User: Which surface of the target, a putative lipoprotein from Cystobacterineae, does this 87-residue minibinder cover?

Target: MPTALSEPVRFPDSYDGSVRTEGAATRALAVAMNDFLPPGRSLKGENPPVARCLSRWETYDISILRATDDLFFIQFSPILARCGLDDSTIMDAGAEYAVDGQGRILAVH

Starting binder: SKEVERLRKIVEDIKEEVEDYEEMSGAEKAYTARRLKRLAKEVRKAFPEKAEEAEKFEEILREFLEGEQNKEAAEEVIEALLRILNQ

Structure prediction before any mutation:
């Protein structure tokens, strides 16, 4: 979101020291994220605080593994403590995606 | 009882989600799978004589959410769960 209250954003003179990512891995991640939590989608359930928590990207740890030149695994692991919720008992509402080098979802687990 | 009534409402909600399965996001499927595990544990506690059935029903519904079971099997299991909870 652009700032509405202050000075225009100034872009840096260089990106020296930046973190760089592989384009194919980034495409695979984008595809998986779009399937897992599409923009504007909210979860429903009998426990509204948990559903709201699971509806936010900030809740999740994201892991990306390139297995081969043409295969990526993406894991979404929710951390309920980030919503101030009790981290007791197994609350594993994450998923694993297998995505090929062209951005096609091959499997979801 | 109030506990059984609560469980019945959860099953009814899941029934509606199964009807709209093609529109479920990955997060919705994952969360529903967790809700099913909890539901099965609570059905087993409330109806110990149905414990093996409850575990089998959870497995079929989980397989459906993963795309490894047909919709008719999922709907049949939902109705069987409702029969247990309506006794």
């Amino acid at each position: 979101m652009p700032t509405a209250l202050s000075e225009p954003v100034r872009f840096p003179d260089s990106y020296d020291g930046s973190v760089r990512t592989e384009g194919a891995a980034t495409r695979a991640l984008a595809v998986a994220m779009n399937d897992f939590l599409p923009p504007g989608r909210s979860l429903k359930g009998e426990n509204p605080p948990v559903a709201r928590c699971l509806s936010r990207w900030e809740t999740y740890d994201i892991s990306i593994l390139r297995a081969t030149d043409d295969l990526f695994f993406i894991q979404f692991s929710p951390i309920l403590a980030r919503c101030g919720l009790d981290d007791s008992t197994i609350m594993d509402a994450g998923a694993e995606y297998a995505v090929d080098g062209q951005g096609r979802i091959l499997a979801v687990h | 009882s109030k506990e059984v009534e609560r469980l019945r409402k959860i099953v009814e909600d899941i029934k509606e989600e199964v009807e709209d399965y093609e529109e479920m996001s990955g997060a919705e499927k994952a969360y529903t799978a967790r809700r099913l595990k909890r539901l099965a544990k609570e059905v087993r506690k409330a109806f110990p004589e149905k414990a093996e059935e409850a575990e089998k029903f959870e497995e079929i519904l989980r397989e459906f959410l993963e795309g490894e079971q047909n919709k008719e099997a999922a709907e049949e299991v939902i109705e069987a769960l409702l029969r247990i909870l309506n006794q």

Reply: Mainly the helices and loop from target Asp35 to Leu54, plus Ala93. In the binder's second helix, Gly26 and Ala27 form backbone hydrogen bonds with target Asp35 and Phe36, while Tyr31 lies on a hydrophobic patch. Binder Glu28 and Arg35 form salt bridges with target Arg41 and Glu46, respectively. All structures and binding changes here are computed predictions, not observations. Each mutant is built from and compared with the incumbent, the best design so far.

User: Would G26Q+A27T+R35K strengthen the binder's grip?

Reply: No, the predicted grip is far weaker. The backbone bonds of binder Gly26 and Ala27 and the salt bridge of Arg35 give way to an uncertain placement. Larger side chains may crowd the start of the helix, but no replacement is isolated.

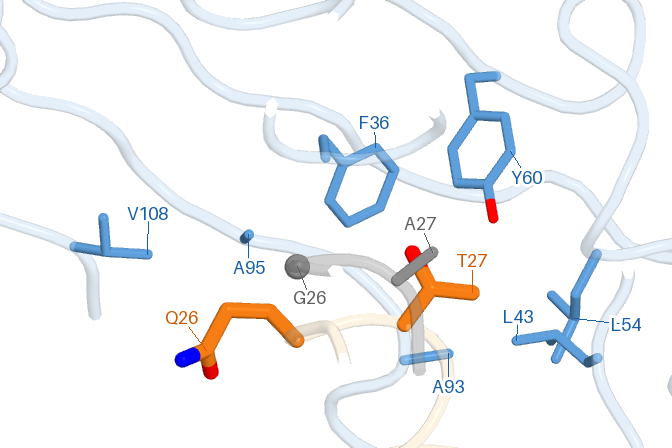
A27T and G26Q, with old side chains gray and new ones orange, near target Phe36, Leu43 and Leu54 in blue. Only one of the repeated predictions is pictured each time, with dashes for its possible hydrogen bonds; only those that persist from model to model count as bonds in the text.

User: True or false: with E17N, the binder no longer binds as well as the incumbent.

Reply: False; it is predicted to bind about as well. Neither glutamate nor asparagine keeps a lasting target contact from this first-helix position, which probably explains the indifference. The starting design stays.

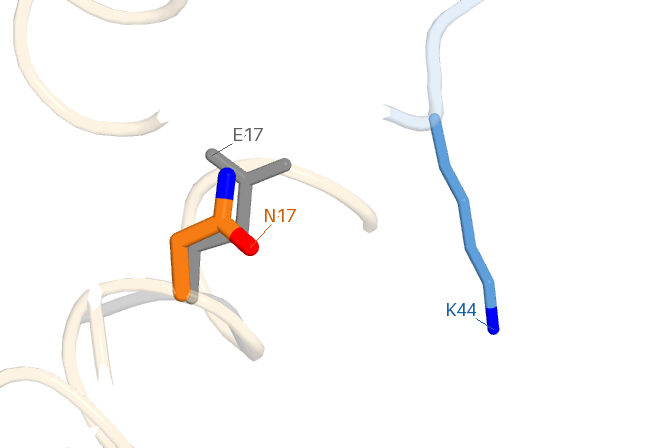
E17N beside target Lys44.

User: Predict the effect of M24Y+S25T+R34K on complex formation.

Reply: It is predicted to be strongly disfavoured. In the incumbent's loop, Met24 grazes target Arg41, and Ser25 bonds to the backbone of target Phe36 and touches Pro38. In the second helix, Arg34 meets target Ala93. The mutant cannot be placed reliably, so the cause remains unclear.

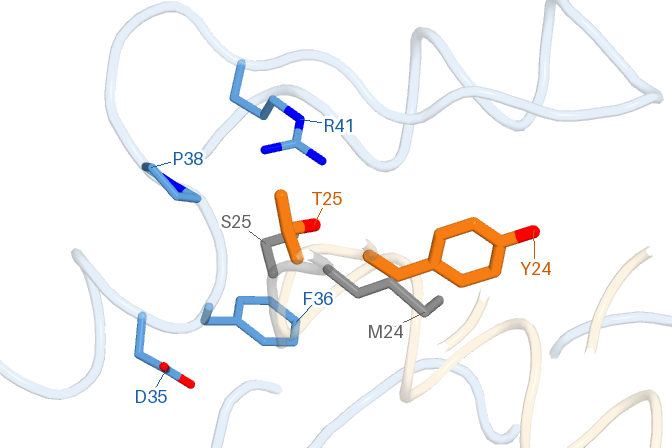
S25T and M24Y near target Phe36, Pro38 and Arg41.

User: Determine whether binding rises after E28D.

Reply: No, predicted binding falls. Aspartate keeps the salt bridge to target Arg41 but loses glutamate's packing against Arg41 and Leu43. Binder Ala27 also parts from target Leu37. The charge is unchanged, so the shorter side chain probably lacks the reach this site needs.

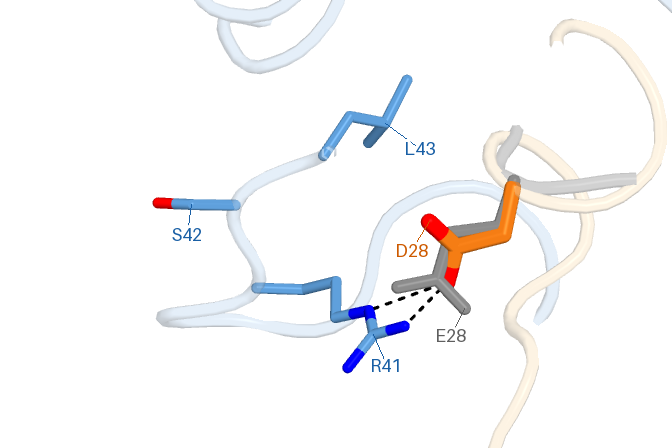
E28D near target Arg41, Ser42 and Leu43.

User: Would G26V+A27F tighten the grip?

Reply: No, the modelled grip weakens greatly, and no dependable binding arrangement emerges. Binder Gly26 and Ala27 sit against the target backbone, with the alanine tucked among target Phe36, Leu37 and Leu43. Added bulk at either position could prevent that close approach.

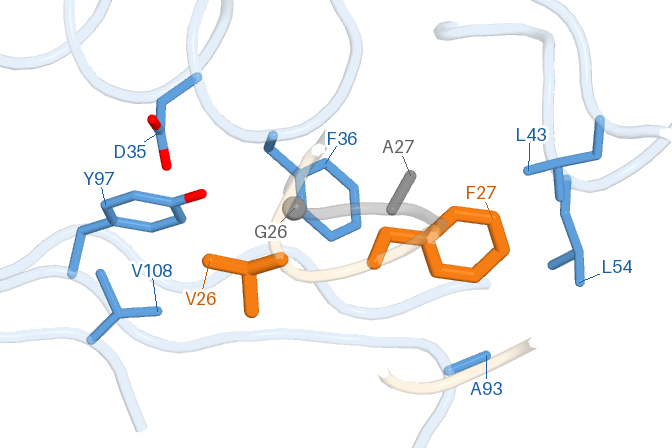
A27F and G26V near target Asp35, Phe36 and Leu43.

User: True or false: with E28Q, the binder falls short of the incumbent.

Reply: False; it is predicted to bind better. Glutamine gives up the salt bridge to target Arg41 but stays against Leu43, reaches Lys44 and hydrogen-bonds to its backbone. Binder Tyr31 also gains contact with target Lys44 and Gly45. An amide can donate a hydrogen bond where a carboxylate cannot, which may suit this loop. E28Q is carried forward.

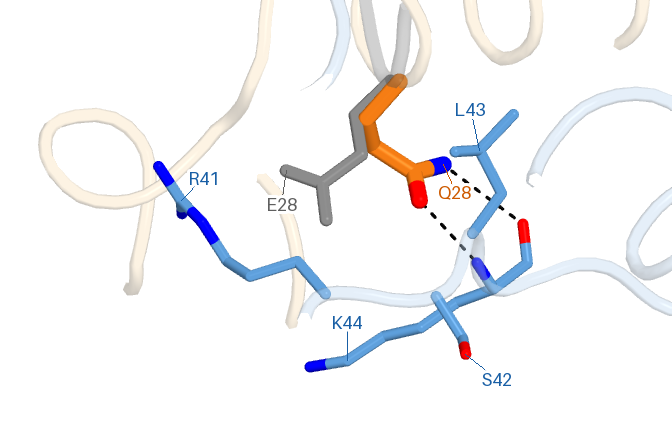
E28Q near target Arg41, Leu43 and Lys44.

User: What does Q28V do to complex formation?

Reply: It is predicted to be heavily disfavoured, with no trustworthy docking. Valine's short, branched side chain cannot reproduce glutamine's hydrogen bond to target Lys44 and is less comfortable in a helix. Both could contribute.

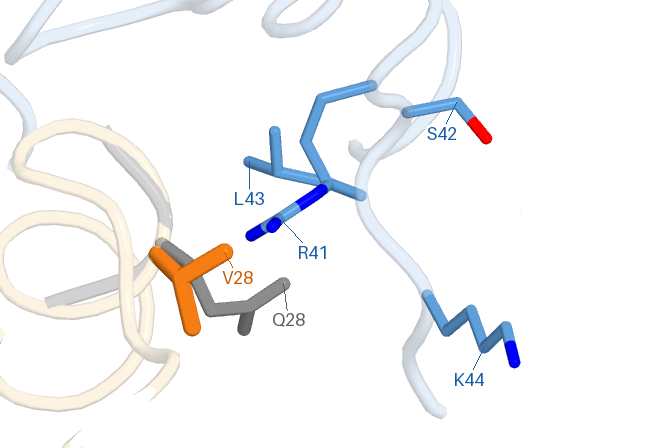
Q28V near target Leu43 and Lys44.

User: Determine whether binding rises after Y31N.

Reply: No, it is expected to fall. The binder's tyrosine spans target Leu43, Lys44, Gly45, Val50, Ala51 and Leu54. Asparagine retains only the Leu43 packing, and although it bonds to the target Lys44 backbone, binder Gln28 loses its own bond there. A small polar group seems poor compensation for a ring covering hydrophobic surface.

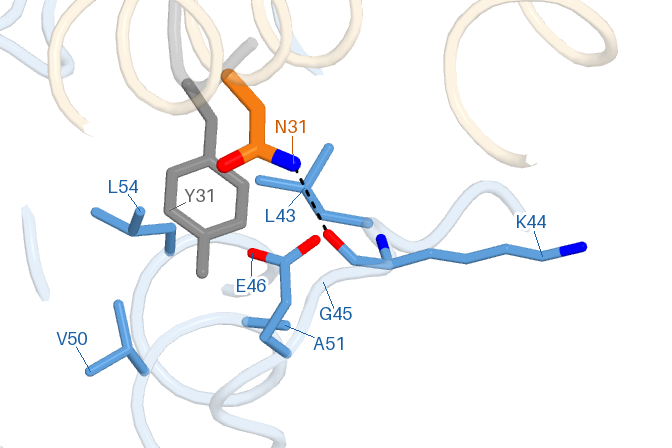
Y31N near target Leu43, Lys44, Val50 and Leu54.

User: Would G26L strengthen the hold on the target?

Reply: No, the predicted hold is much weaker, and the binder finds no clear seat. This isolates position 26. Leucine could in principle make the same backbone bond to target Asp35, so its side chain is the likely obstacle.

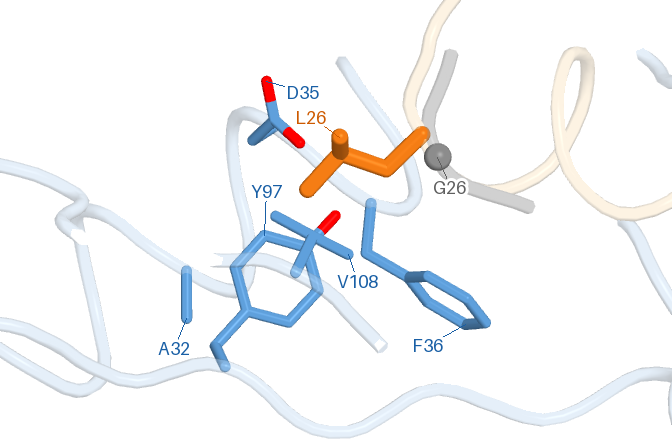
G26L laid onto the earlier design's pose, near target Asp35, Phe36 and Tyr97.

User: True or false: Q28F+A30Q binds less well than the incumbent.

Reply: True, far less well in the prediction, with no settled position on the target. Phenylalanine cannot supply binder Gln28's side-chain bond to target Lys44, and glutamine puts a polar group where binder Ala30, also in the second helix, touches target Ala93. Their effects cannot be separated.

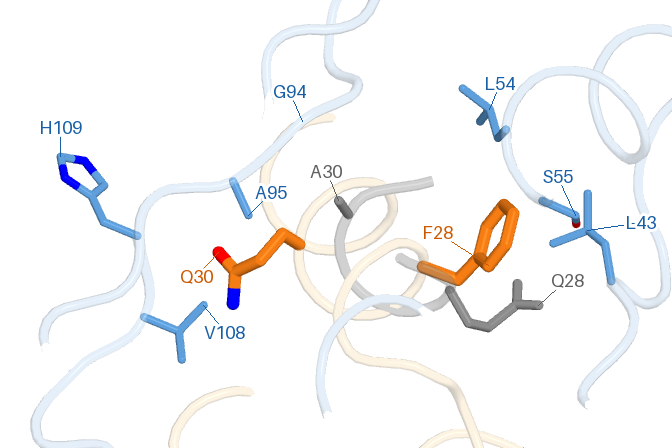
Q28F and A30Q near target Leu43, Leu54, Gly94 and Ala95.

User: Predict how G26H affects complex formation.

Reply: It is predicted to be strongly disfavoured. Glycine's backbone contact with target Asp35 gives way to an unresolved arrangement. Polar histidine fares like hydrophobic leucine, suggesting that the trouble is size.

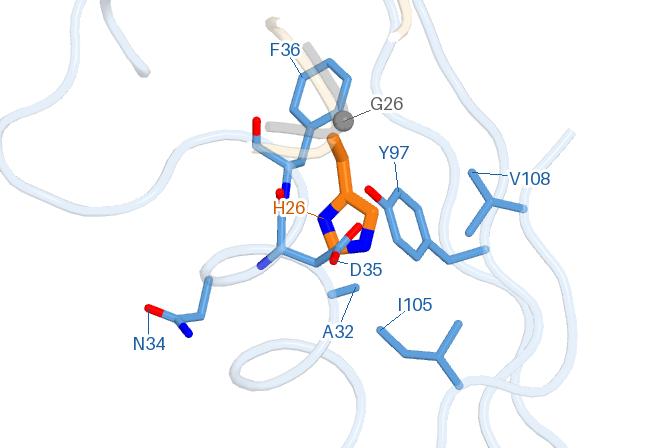
G26H laid onto the earlier design's pose, near target Asp35, Phe36 and Val108.

User: Does binding rise after R35M?

Reply: No, computed binding falls. The incumbent's Arg35 bonds to the target Lys44 backbone and pairs with Glu46. Methionine still rests against target Glu46 but makes neither polar interaction, and binder Tyr31 loses touch with target Ala51. Packing alone appears insufficient beside this acidic residue.

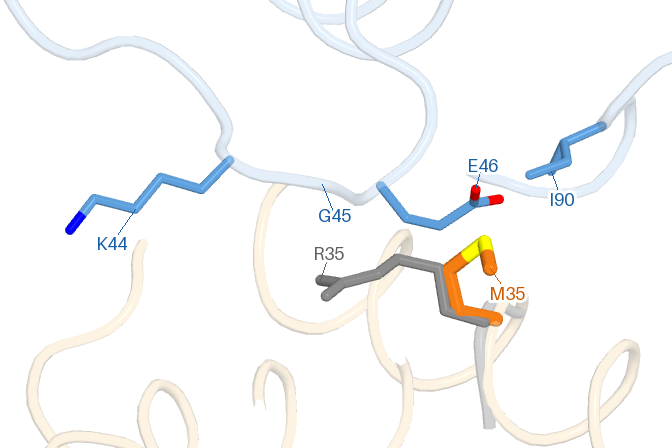
R35M near target Lys44, Gly45 and Glu46.

User: Would M24A+Q28E improve the grip?

Reply: No, it is predicted to weaken sharply. Restoring glutamate recovers the salt bridge to target Arg41 but forfeits the Lys44 backbone bond, along with binder Tyr31's contacts to target Lys44 and Gly45. Alanine at binder position 24 only brushes target Arg41, as methionine does, so the contacts do not explain any added cost there.

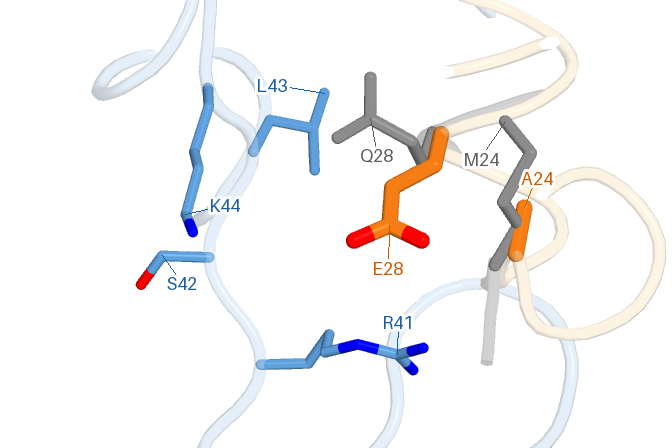
Q28E and M24A near target Arg41, Leu43 and Lys44.

User: True or false: with A30D+R34L+R35Y, binding no longer matches the incumbent's.

Reply: True; modelled binding is far poorer, and the mutant's placement is uncertain. Binder Ala30 and Arg34 lie against target Ala93 and Ile90 beforehand, while Arg35 pairs with target Glu46. Putting a charge on nonpolar surface and removing a salt bridge are both plausible costs, though neither is isolated here.

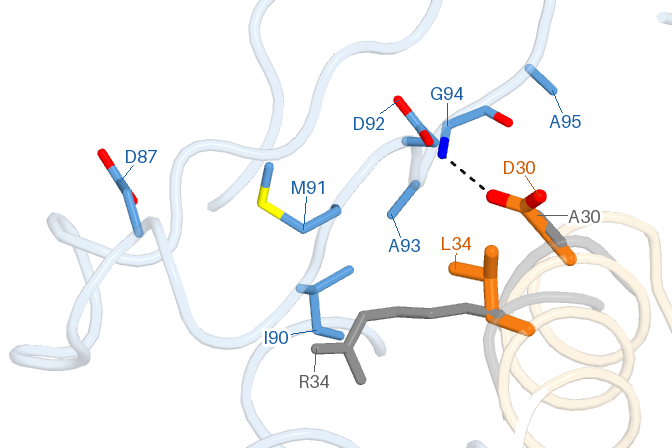
R34L and A30D near target Ile90, Asp92 and Ala93.

User: Predict the outcome of E23G+K37E for complex formation.

Reply: It is predicted to be favoured. In the binder's loop, glycine keeps the backbone bond to target Arg41. In the second helix, Glu37 abandons lysine's salt bridge to target Asp92, while binder Arg34 gains a bond to that aspartate's backbone. A more flexible loop or the repositioned arginine might help, but neither replacement can take sole credit. Both join E28Q in the incumbent.

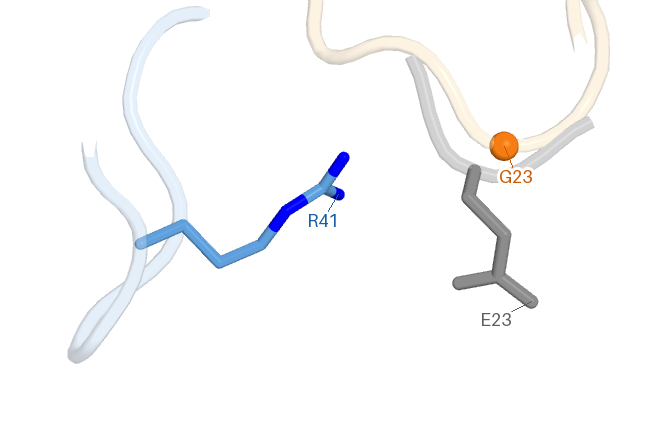
E23G beside target Arg41.

User: Determine whether binding rises after M24R+G67H.

Reply: No, it falls steeply in the prediction. Where binder Met24 skims target Arg41, arginine brings a positive charge close to target Lys44. Binder position 67, in another loop, has no stable target contact either way. Repulsion is a reasonable suspect, although losing the glycine could also matter.

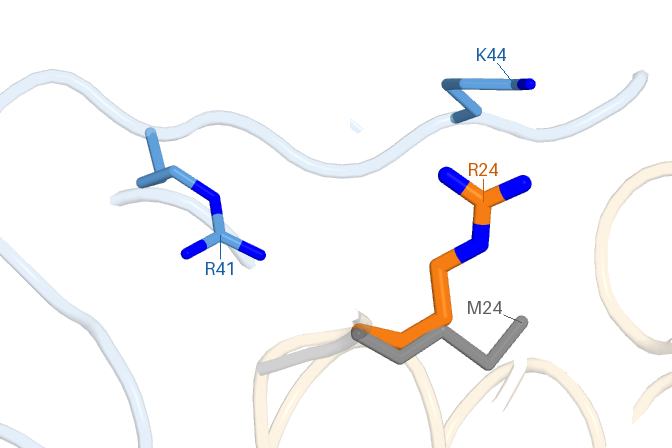
M24R near target Arg41 and Lys44.

User: Would I10Y+E17Y+A30S strengthen the grip?

Reply: No, the expected grip is far weaker, with no reliable bound arrangement. The incumbent's first helix touches target Glu46 through Ile10 and target Lys44 through Glu17, while its Ala30 meets target Ala93. The tyrosines may crowd the target loop, or serine may suit its nonpolar neighbour poorly.

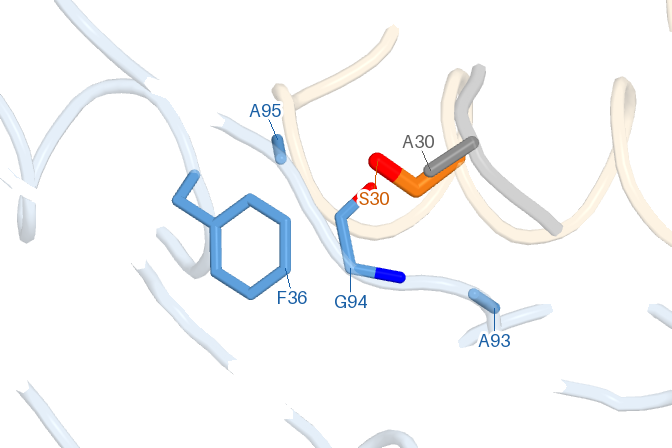
A30S laid onto the earlier design's pose, near target Phe36, Ala93 and Ala95.

User: True or false: E17M+R34H binds less well than the incumbent.

Reply: True, predicted binding is weaker. Methionine preserves the contact with target Lys44. Histidine trades arginine's packing against target Asp92 and Ala93 for Thr89 and Ile90, with hydrogen bonds to Asp92 and the Thr89 backbone. However, binder Glu37 now sits near the like-charged target Asp92, and binder Gln28 loses packing against target Lys44. Those costs may outweigh the new contacts.

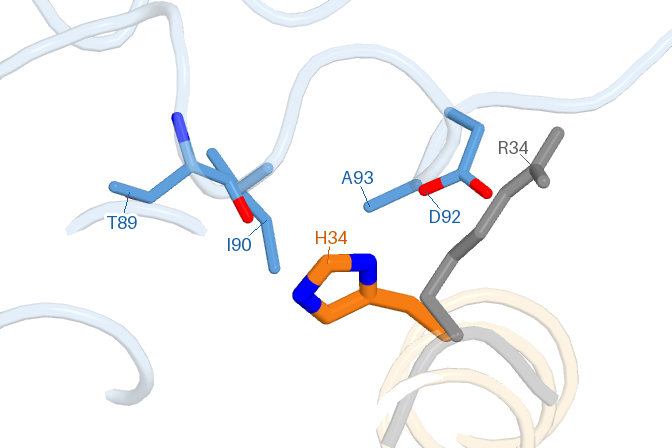
R34H near target Thr89, Ile90, Asp92 and Ala93.

User: Predict the effect of A30F+G67S+N70T on complex formation.

Reply: It is predicted to be favoured. Binder Ala30 reaches only target Ala93, whereas phenylalanine also covers Pro78, Gly94 and Ala95. Of the binder's loop replacements, Ser67 just grazes target His109, and Thr70, like the asparagine before it, makes no lasting contact. Binder Arg34 lets go of target Asp92. Burying more nonpolar surface under the ring is a plausible explanation, but no mutant isolates it. All three replacements are kept.

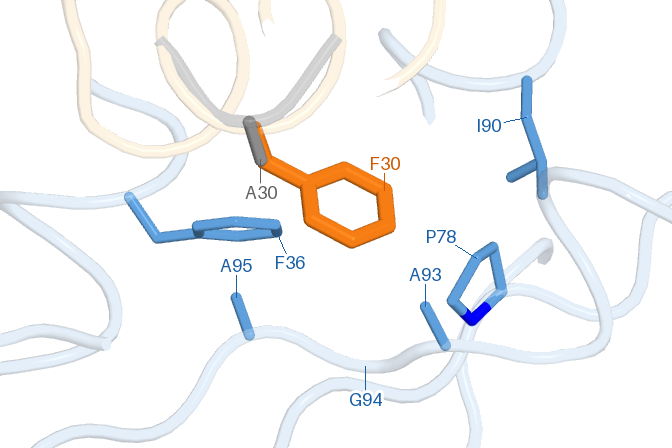
A30F near target Pro78, Ala93, Gly94 and Ala95.

User: Which design is best overall?

Reply: The one carrying E23G+E28Q+A30F+K37E+G67S+N70T. It is predicted to bind far better than the starting design, with a confidently modelled interface.

Final binder: SKEVERLRKIVEDIKEEVEDYEGMSGAQKFYTARRLERLAKEVRKAFPEKAEEAEKFEEILREFLESEQTKEAAEEVIEALLRILNQ

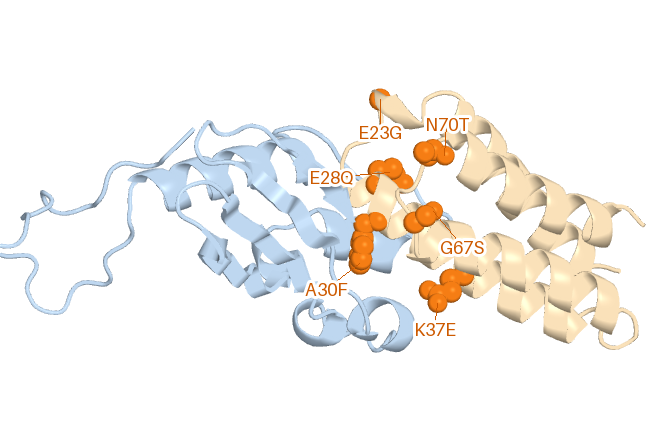
The whole final complex, with the target pale blue, the binder pale orange and side chains that differ from the start as orange spheres.

User: What does this target want from a binder?

Reply: The predictions favour a helix that begins close against the target, with small residues at binder positions 26 and 27, here glycine and alanine, making backbone bonds to target Asp35 and Phe36. Further along, they favour aromatic rings on nonpolar surface: binder Tyr31 over target Leu43, Val50, Ala51 and Leu54, and probably Phe30 over target Pro78 and Ala93 to Ala95.

The target loop favours long hydrogen-bond donors. Binder Gln28 and Arg35 both engage the target Lys44 backbone, and the arginine also pairs with target Glu46. Around this core, binder Ser25 meets target Pro38, Arg34 meets target Ile90, and Arg38 forms a salt bridge with target Asp87, though their individual worth is untested.

The predictions argue against bulk at binder position 26, a short or acidic side chain at 28, a small polar one at 31 and loss of the arginine at 35. More tentatively, since the evidence comes from combined replacements, they favour keeping Met24 and avoiding polar residues at 30, positive charge near target Lys44 and negative charge near target Asp92.